Client: How does a binder grip a site where greasy and aromatic side chains lie on strands among acidic groups, bordered by partly polar loops? The target is a DUF3168 domain-containing protein from Desulfarculaceae, and the binder is an 88-residue helical miniprotein.

Target sequence: MTRAQIIGDLMDCLRAMGPDQGQALAAAQVLRGIHLASEMNQMPGLCLFNERVETVEQSDRTAERRLVLHLWGAVHAVDQDYGQLDALAASVLAALADPALNPHWARTSAGPLEVYEGGAGDPLGLFDLELWVTYESPLATL

Starting binder: MNRRGESEGGRRRRELIREIKFKLMGLYFILVMIYGNLDNILKKLEEESKKEPSEIIEKLIEIIRKILDIIQEIIEIILEILKIIYEL

Predicted starting complex, target first:
């Protein structure tokens, strides 16, 4: 497996979650990190960002690697109601754990979830979810 | 001291950095949405220019493209700052 394949599969997972997949929240618009396109023009929004790749264990032919990812979520929180932020985070966690949506479900772990509630002067609800995906690759391949 | 063994000054710095992170994340999403909406307007203007060219439409296209370039540069700077924050 490669880093690019795993990230692509996670992007497909996040874009497929929504009412048609039994998720509680309408489909969020999803971006891949620095890649700018017309894909996002409203909230809710998600952005997947790869912080780093760790080599956990190495043999003479293969390496066990861990992707350290951040998944950012954003909602417009009307009247300080953060219910949509909670629903978005829950939908993400459910989608990542669902074998029908995430082919890497058994190797995907949720790390810390940080939450930001903007308050009266800031109508945003945000989260930063750390994710880990372990995989095996050839030594010269990420 | 707190549970991490931090002084009050250390805790205040960590909390400030966390606040800066989330403010920049919020700004990132706002700028990306503005970019997406302007790009949709640009596509509509480009279609109109193909159908019936005009000097005014072409000038609007040029201005919007410049604005999109500026927004992209700002977003890249924000992401560079956020990468630094994750290293802390």
């Amino acid at each position: 497996m490669t880093r690019a394949q795993i990230i692509g599969d996670l992007m497909d997972c996040l874009r497929a979650m929504g009412p048609d997949q039994g998720q509680a929240l309408a489909a969020a618009q999803v971006l891949r990190g620095i890649h700018l396109a017309s894909e996002m023009n409203q909230m809710p929004g998600l952005c997947l960002f790869n912080e780093r790749v760790e080599t956990v264990e190495q043999s003479d032919r293969t390496a066990e690697r861990r992707l350290v990812l951040h998944l950012w979520g954003a909602v417009h929180a009307v009247d300080q109601d953060y219910g949509q932020l909670d629903a978005l985070a829950a939908s993400v966690l459910a989608a990542l754990a669902d074998p029908a949506l995430n082919p890497h479900w058994a190797r995907t772990s949720a790390g810390p979830l940080e939450v930001y509630e903007g308050g009266a002067g800031d109508p945003l609800g945000l989260f930063d979810l750390e994710l880990w995906v372990t995989y095996e690759s050839p030594l010269a391949t990420l | 001291m707190n549970r991490r063994g931090e002084s009050e000054g250390g805790r205040r710095r960590r909390e400030l950095i966390r606040e800066i992170k989330f403010k920049l994340m919020g700004l990132y999403f706002i700028l990306v949405m503005i970019y997406g909406n302007l790009d949709n307007i640009l596509k509509k203007l480009e279609e109109e220019s193909k159908k019936e060219p005009s000097e005014i439409i072409e000038k609007l296209i040029e201005i919007i493209r410049k604005i999109l370039d500026i927004i992209q540069e700002i977003i890249e700077i924000i992401l560079e700052i956020l990468k630094i924050i994750y290293e802390l």

Consultant: It has to cover the nonpolar surface while leaving the polar groups either partners or water. Everything I say about structures and binding comes from computational prediction, not measurement.

Client: The binder's Arg18 forms a salt bridge with target Glu114 and hydrogen-bonds to the Val115 backbone, while its Asp39 grazes target Ser38. What happens to binding if we go with arginine 18 to glutamate and aspartate 39 to tyrosine?

Consultant: Predicted binding gets much weaker, so we keep the starting design. No reliable bound arrangement emerges. Glutamate may be repelled by target Glu114, though this design cannot separate the mutations.

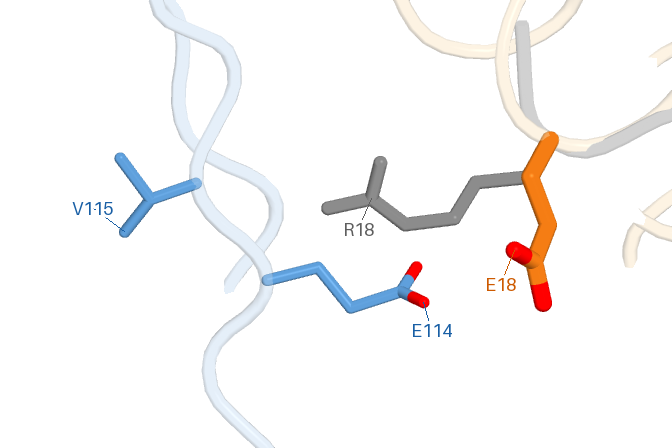
Arginine 18 to glutamate, overlaid on the earlier pose near target Glu114 and Val115, with the old side chain gray, the new orange and target residues blue. Here and below, any dashes link polar atoms that lie close in one sampled model; the text counts only contacts that most of the models share.

Client: Suppose someone paired aspartate 39 to tyrosine with asparagine 40 to glutamine. The old residues only brush target Ser38 and Asn41, respectively. Would that be an upgrade?

Consultant: No, the prediction is more of a wash, and neither is kept. Binder Tyr39 rests against target Ser38, and Gln40 hydrogen-bonds to target Asn41, perhaps merely replacing water. Since the tyrosine seems tolerated, position 18 probably explains the previous loss.

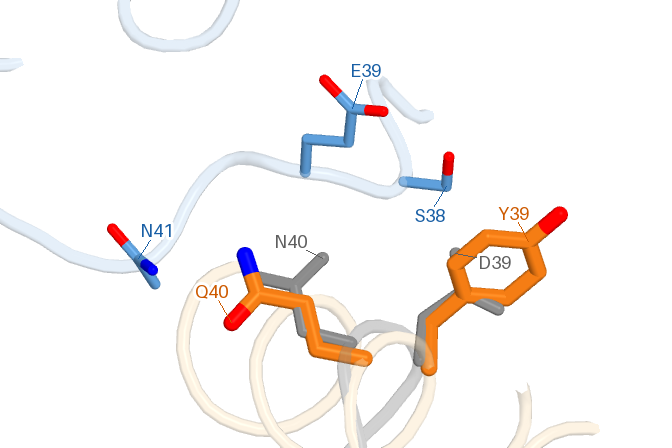
Aspartate 39 to tyrosine and asparagine 40 to glutamine, beside target Ser38, Glu39 and Asn41.

Client: Binder Gln72 touches target Leu36. Binder Tyr86 lies against target Glu51, His70, Trp72 and Asp128, hydrogen-bonding to Trp72 and Asp128. What's the likely effect of glutamine 72 to isoleucine with tyrosine 86 to threonine?

Consultant: Likely a large loss in predicted binding, with no credible complex. Threonine may be too short to reach the tyrosine's partners, but the isoleucine could contribute.

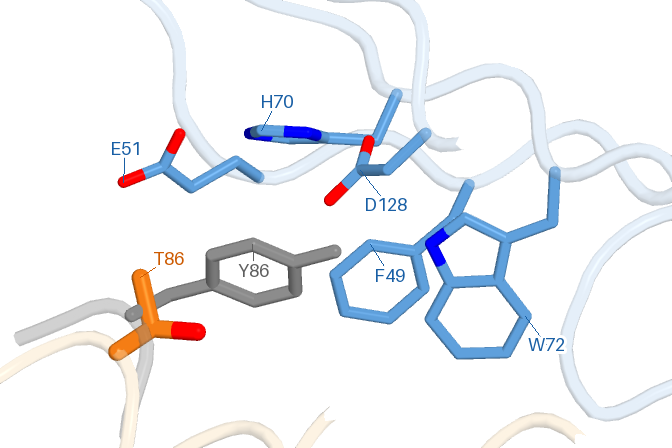
Tyrosine 86 to threonine, overlaid on the earlier pose near target His70, Trp72 and Asp128.

Client: Binder Phe29 nestles among target Met40, Gly45, Leu46, Cys47, Trp72, Gly73 and Ala74, while binder Asp39 skims target Ser38. Claim: phenylalanine 29 to tyrosine with aspartate 39 to alanine beats the best design so far. Agree or disagree?

Consultant: Disagree; it is predicted to bind far worse. The tyrosine hydrogen-bonds to the backbone of target Cys47 and Trp72 but loses packing against Met40, Leu46, Cys47 and Gly73. The alanine touches target Ser38. I suspect the hydroxyl spoils a snug fit, and new hydrogen bonds don't repay that.

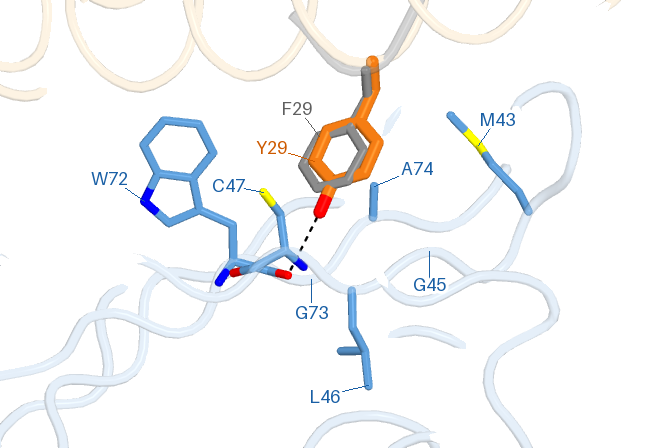
Phenylalanine 29 to tyrosine, among target Gly45, Cys47, Trp72 and Ala74.

Client: Binder Met25 and Tyr86 both contact target Trp72 and Asp128. Is methionine 25 to isoleucine with tyrosine 86 to glutamate likely to make the binder stickier?

Consultant: No, it is expected to be far less sticky, and its placement is uncertain. Glutamate would bring negative charge near target Glu51 and Asp128, and branched isoleucine may fit less readily than flexible methionine.

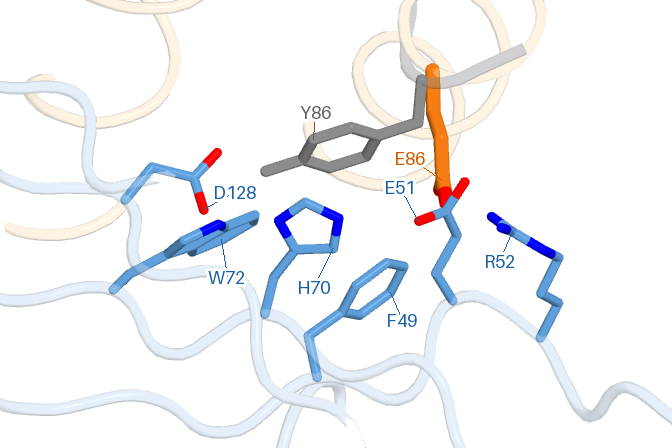
Tyrosine 86 to glutamate, overlaid on the earlier pose near target Glu51, Trp72 and Asp128.

Client: What happens if we go with methionine 25 to phenylalanine and methionine 33 to phenylalanine? The first methionine meets target Trp72 and Asp128, the second target Asn41, Gln42 and Met43.

Consultant: Modelled binding gets much weaker. There is no dependable structure to inspect, but a rigid ring could crowd either spot.

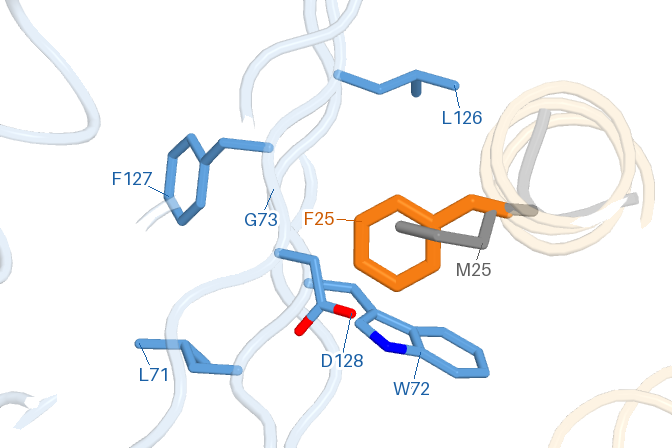
Methionine 25 to phenylalanine, overlaid on the earlier pose near target Trp72, Leu126 and Asp128.

Client: Suppose someone combined phenylalanine 29 to tyrosine with tyrosine 86 to glutamate, replacing rings that both touch target Trp72. Would that be an upgrade?

Consultant: No, a large predicted downgrade, without a convincing docked position. Both mutations appear in earlier losing designs, and the suspected problems, an awkward hydroxyl and charge repulsion, could both apply.

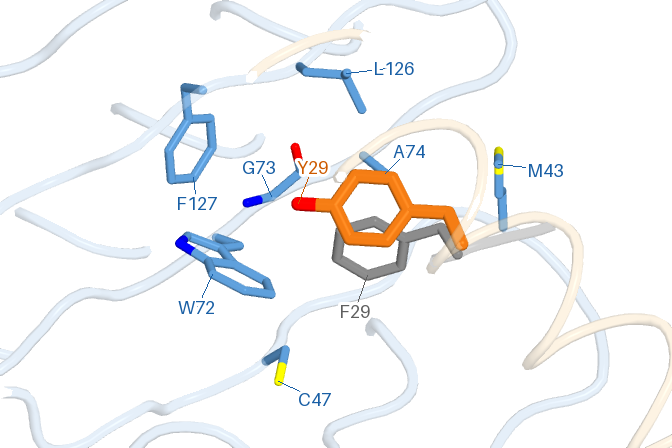
Phenylalanine 29 to tyrosine, overlaid on the earlier pose near target Cys47, Trp72 and Ala74.

Client: What's the likely effect of phenylalanine 29 to histidine with leucine 82 to valine? The phenylalanine fills the pocket beside target Trp72, and the leucine leans on that tryptophan.

Consultant: Likely a heavy loss in computed binding, and the complex is unresolved. Histidine may be too polar for the pocket, while valine may fall short of the tryptophan.

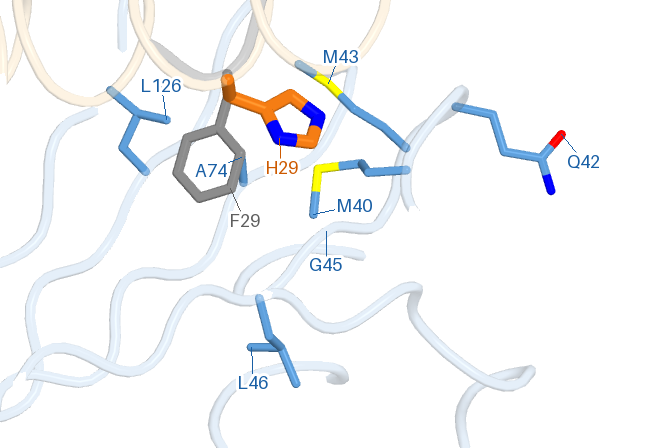
Phenylalanine 29 to histidine, overlaid on the earlier pose near target Met40, Gly45 and Ala74.

Client: Binder Lys23 hydrogen-bonds to target Tyr116 and pairs with Asp122; binder Tyr86 hydrogen-bonds to target Trp72 and Asp128. Claim: lysine 23 to isoleucine with tyrosine 86 to phenylalanine makes a better binder. Agree or disagree?

Consultant: Disagree; predicted binding is far worse. The isoleucine finds no lasting contact. The phenylalanine sits against target Phe49, Glu51, His70 and Trp72 without hydrogen bonds, and binder Tyr28 loses packing with target Cys47 and Trp72. Giving up polar links at both positions plausibly contributes.

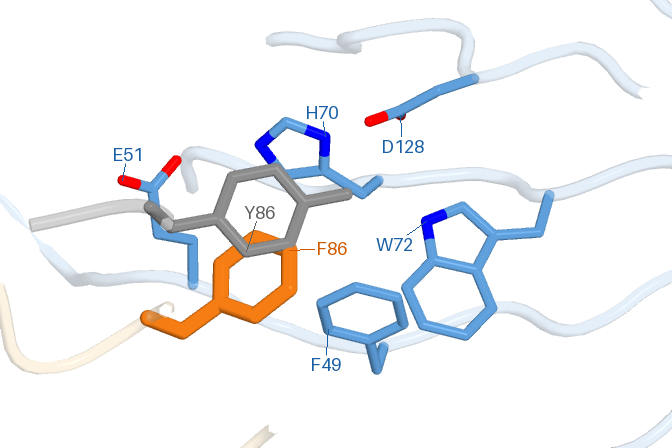
Tyrosine 86 to phenylalanine, with target Phe49, Glu51, His70, Trp72 and Asp128.

Client: Is phenylalanine 29 to histidine with tyrosine 86 to threonine likely to make it stickier? Both original rings contact target Trp72.

Consultant: No, much less sticky by prediction, with no trustworthy pose. Smaller side chains may leave the tryptophan's surroundings poorly covered. The starting binder remains the best design so far.

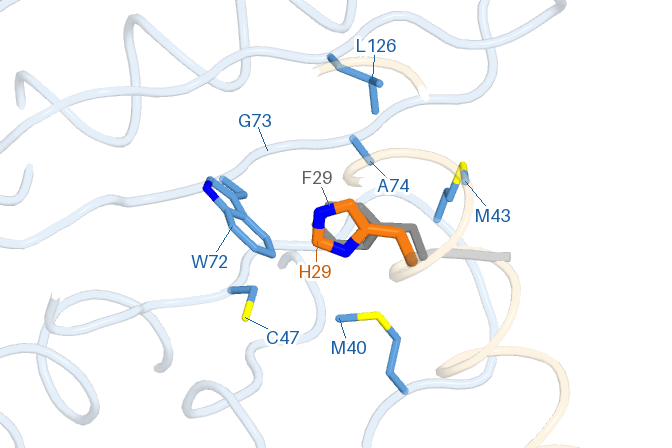
Phenylalanine 29 to histidine, overlaid on the earlier pose near target Met43, Cys47 and Trp72.

Client: Binder Met33 lies along target Asn41, Gln42 and Met43, and binder Leu79 touches target Ile34 and Trp72. What happens with methionine 33 to isoleucine and leucine 79 to valine?

Consultant: Predicted binding improves, making this the best design so far. The isoleucine keeps those loop contacts and adds target Met40, while the valine retains only target Ile34. Binder Tyr28 also gains packing against target Ile34. A compact, branched side chain may suit the loop, though either mutation could supply the gain.

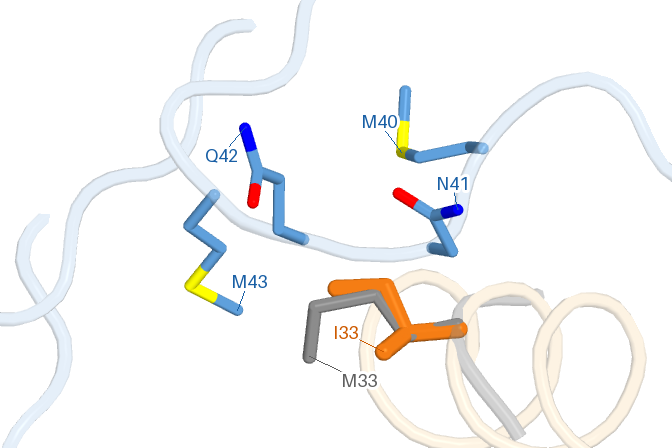
Methionine 33 to isoleucine, beside target Met40, Asn41, Gln42 and Met43.

Client: In that design, binder Val32 only skims target Leu31, Leu36, Ala37 and Met40, and binder Gln72 touches target Leu36. Suppose someone added valine 32 to threonine and glutamine 72 to glutamate. An upgrade?

Consultant: Yes, a predicted upgrade, and both carry forward. The threonine settles against target Ala37, and the glutamate stays on target Leu36. Binder Leu88 picks up target Phe49 and Glu51, although some packing is lost elsewhere. These small shifts don't clearly explain the gain.

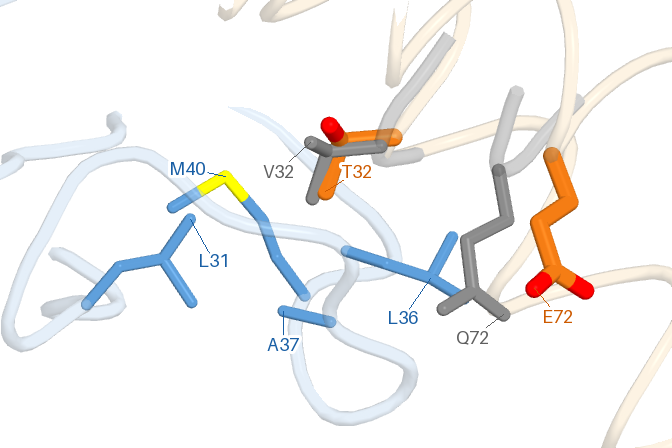
Valine 32 to threonine and glutamine 72 to glutamate, with target Leu31, Leu36, Ala37 and Met40.

Client: Binder Phe22 covers target Glu114, Tyr116, Leu126, Phe127 and Asp128. Binder Tyr86 now meets target Phe49, His70 and Trp72, with its hydrogen bonds intact. What's the likely effect of phenylalanine 22 to methionine with tyrosine 86 to phenylalanine?

Consultant: A large loss in binding is expected, and no clear binding mode appears. Methionine may cover those strands less well than a flat ring, and the missing hydroxyl could also matter.

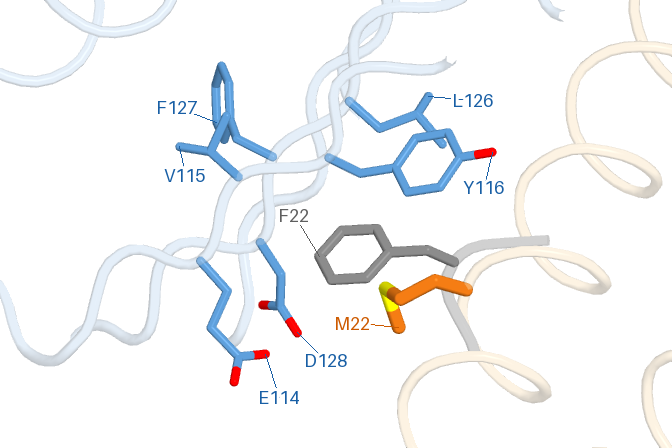
Phenylalanine 22 to methionine, overlaid on the earlier pose near target Tyr116, Leu126 and Phe127.

Client: Binder Leu82 and Tyr86 both rest on target Trp72. Claim: leucine 82 to asparagine with tyrosine 86 to threonine beats the best design so far. Agree or disagree?

Consultant: Disagree; computed binding is far worse, and the binder cannot be placed reliably. My inference is that these small polar side chains shield the tryptophan poorly.

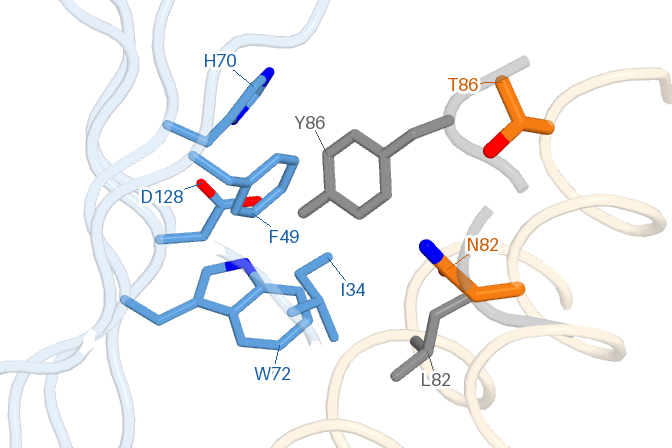
Leucine 82 to asparagine and tyrosine 86 to threonine, overlaid on the earlier pose near target Phe49 and Trp72.

Client: Binder Met25 now touches target Trp72 and Leu126, and binder Phe29 contacts target Met40, Gly45, Leu46, Trp72 and Ala74. Is methionine 25 to tryptophan with phenylalanine 29 to methionine likely to be stickier?

Consultant: No, it is predicted to be far less sticky. Without a settled complex, I can only suggest that tryptophan overfills its space while methionine matches the pocket poorly.

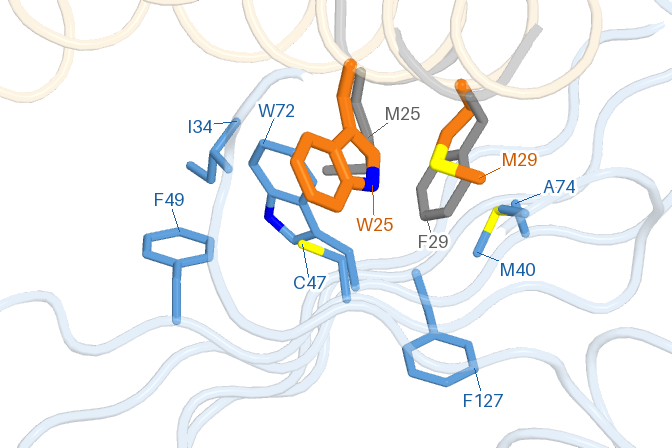
Methionine 25 to tryptophan and phenylalanine 29 to methionine, overlaid on the earlier pose near target Met40, Cys47 and Trp72.

Client: Binder Lys23 engages target Tyr116 and Asp122. Binder Tyr28 touches target Leu31, Ile34, His35 and Trp72, hydrogen-bonding to the His35 backbone. What happens with lysine 23 to arginine and tyrosine 28 to tryptophan?

Consultant: Nothing really; predicted binding is roughly unchanged, so neither is adopted. Arginine keeps the hydrogen bond to target Tyr116 but drops the salt bridge. Tryptophan exchanges target His35 for Cys47. New packing may offset the lost polar contacts.

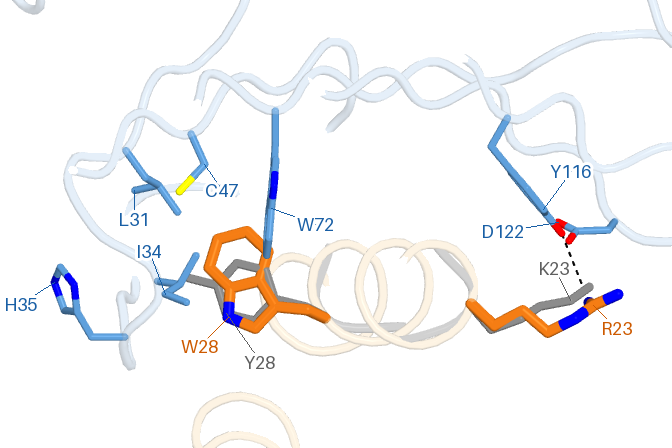
Lysine 23 to arginine and tyrosine 28 to tryptophan, with target Ile34, Cys47, Trp72, Tyr116 and Asp122.

Client: Suppose someone made phenylalanine 22 to asparagine and tyrosine 35 to phenylalanine. The former ring spans the patch around target Tyr116 and Leu126; the latter meets target Leu36 and Ser38. Would that be an upgrade?

Consultant: No, a steep downgrade in modelled binding. The asparagine holds only target Tyr116, and the new phenylalanine only Leu36. Binder Tyr28 and Leu82 also lose target Trp72. The shrunken coverage at position 22 seems the likelier cause, though it isn't isolated.

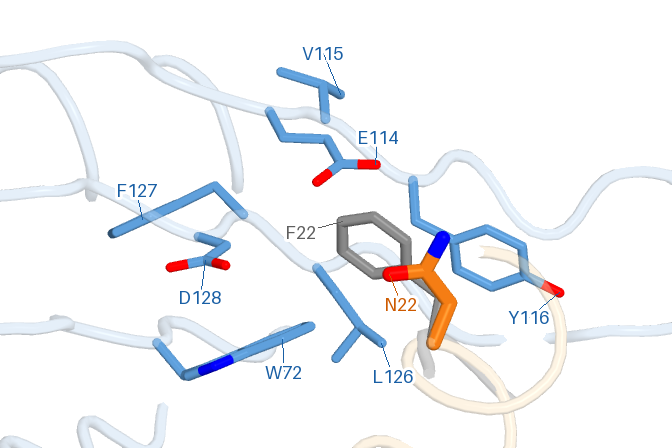
Phenylalanine 22 to asparagine, with target Glu114, Tyr116, Leu126 and Phe127.

Client: What's the likely effect of arginine 18 to lysine with phenylalanine 29 to leucine? The arginine links to target Glu114 and Val115, and the phenylalanine occupies the pocket by target Trp72.

Consultant: Likely a large loss, since the prediction is far worse and offers no firm pose. Charge and greasiness are preserved, which suggests that reach or shape matters at one or both positions.

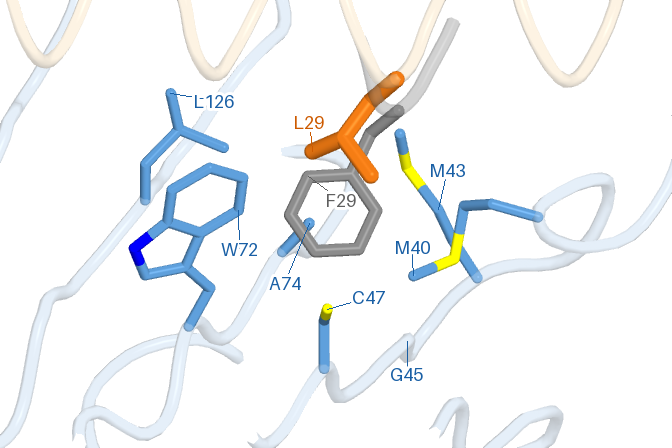
Phenylalanine 29 to leucine, with target Met40, Cys47, Trp72 and Ala74.

Client: Binder Glu73 has no stable target contact. Binder Tyr86 touches target Phe49, His70 and Trp72 and hydrogen-bonds to Trp72 and Asp128. Claim: glutamate 73 to alanine with tyrosine 86 to glutamine beats the best design so far. Agree or disagree?

Consultant: Agree, it is predicted to bind better, and both are kept. The glutamine lies against target Phe49 and Trp72 without those hydrogen bonds, and the alanine stays off the interface. Binder Val79 gains target His35, but binder Arg18 loses its salt bridge, binder Tyr28 leaves target Trp72, and binder Glu87 nears the like-charged target Glu51. The contacts don't explain the gain. Alanine might stabilize the helix or ease repulsion from an acidic site.

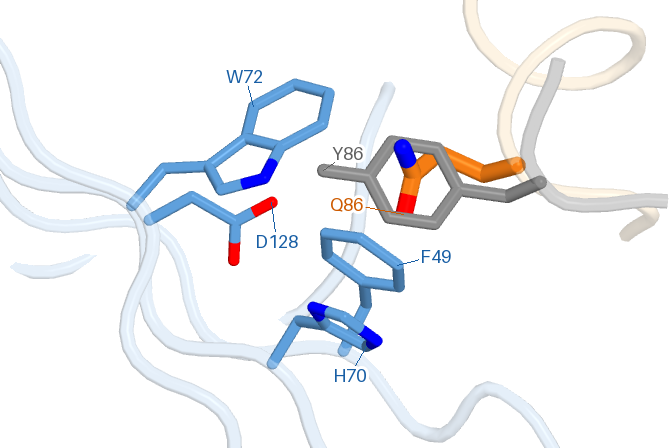
Tyrosine 86 to glutamine, with target Phe49, His70, Trp72 and Asp128.

Client: Which design is best overall?

Consultant: That one, with a confidently modelled interface and far better predicted binding than the start. It carries Thr32, Ile33, Glu72, Ala73, Val79 and Gln86.

Final binder: MNRRGESEGGRRRRELIREIKFKLMGLYFILTIIYGNLDNILKKLEEESKKEPSEIIEKLIEIIRKILDIIEAIIEIIVEILKIIQEL

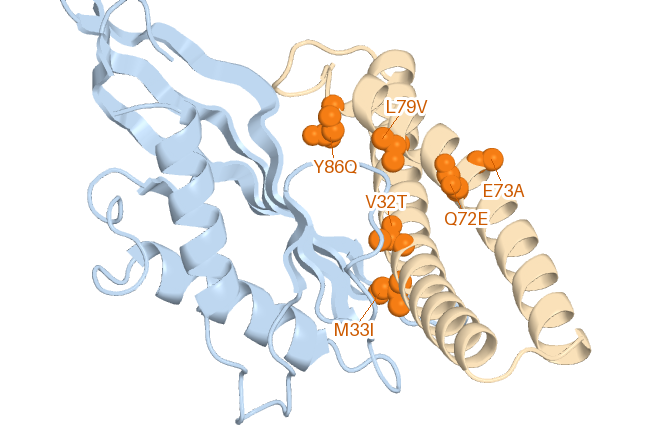
The whole final complex, with the target pale blue, the binder pale orange and side chains that differ from the start as orange spheres.

Client: So what does this target want from a binder?

Consultant: The predictions favor closely fitted nonpolar side chains on the first helix, though paired mutations make individual credit uncertain. Binder Phe29 fills the pocket around target Met40, Cys47 and Trp72, binder Phe22 covers target Tyr116 and Leu126, and flexible binder Met25 lies against target Trp72 and Leu126. Every design replacing any of these fares far worse, even with similar chemistry.

Around that core, the favored design sets positive binder Lys21 against target Glu114 and Asp128, and Lys23 against target Asp122. It meets the target's loop with an aromatic ring at binder position 28 and compact, branched residues at 32, 33 and 79, while binder Leu82 covers target Trp72. Binder position 86 need not be aromatic: glutamine serves, although designs with threonine, glutamate or phenylalanine there all lose.

The predictions argue against acidic residues at binder positions 18 and 86, bulky rings at 25, and trading the fit at 22 or 29 for polar groups. Extra contacts at the rim do not by themselves improve predicted binding.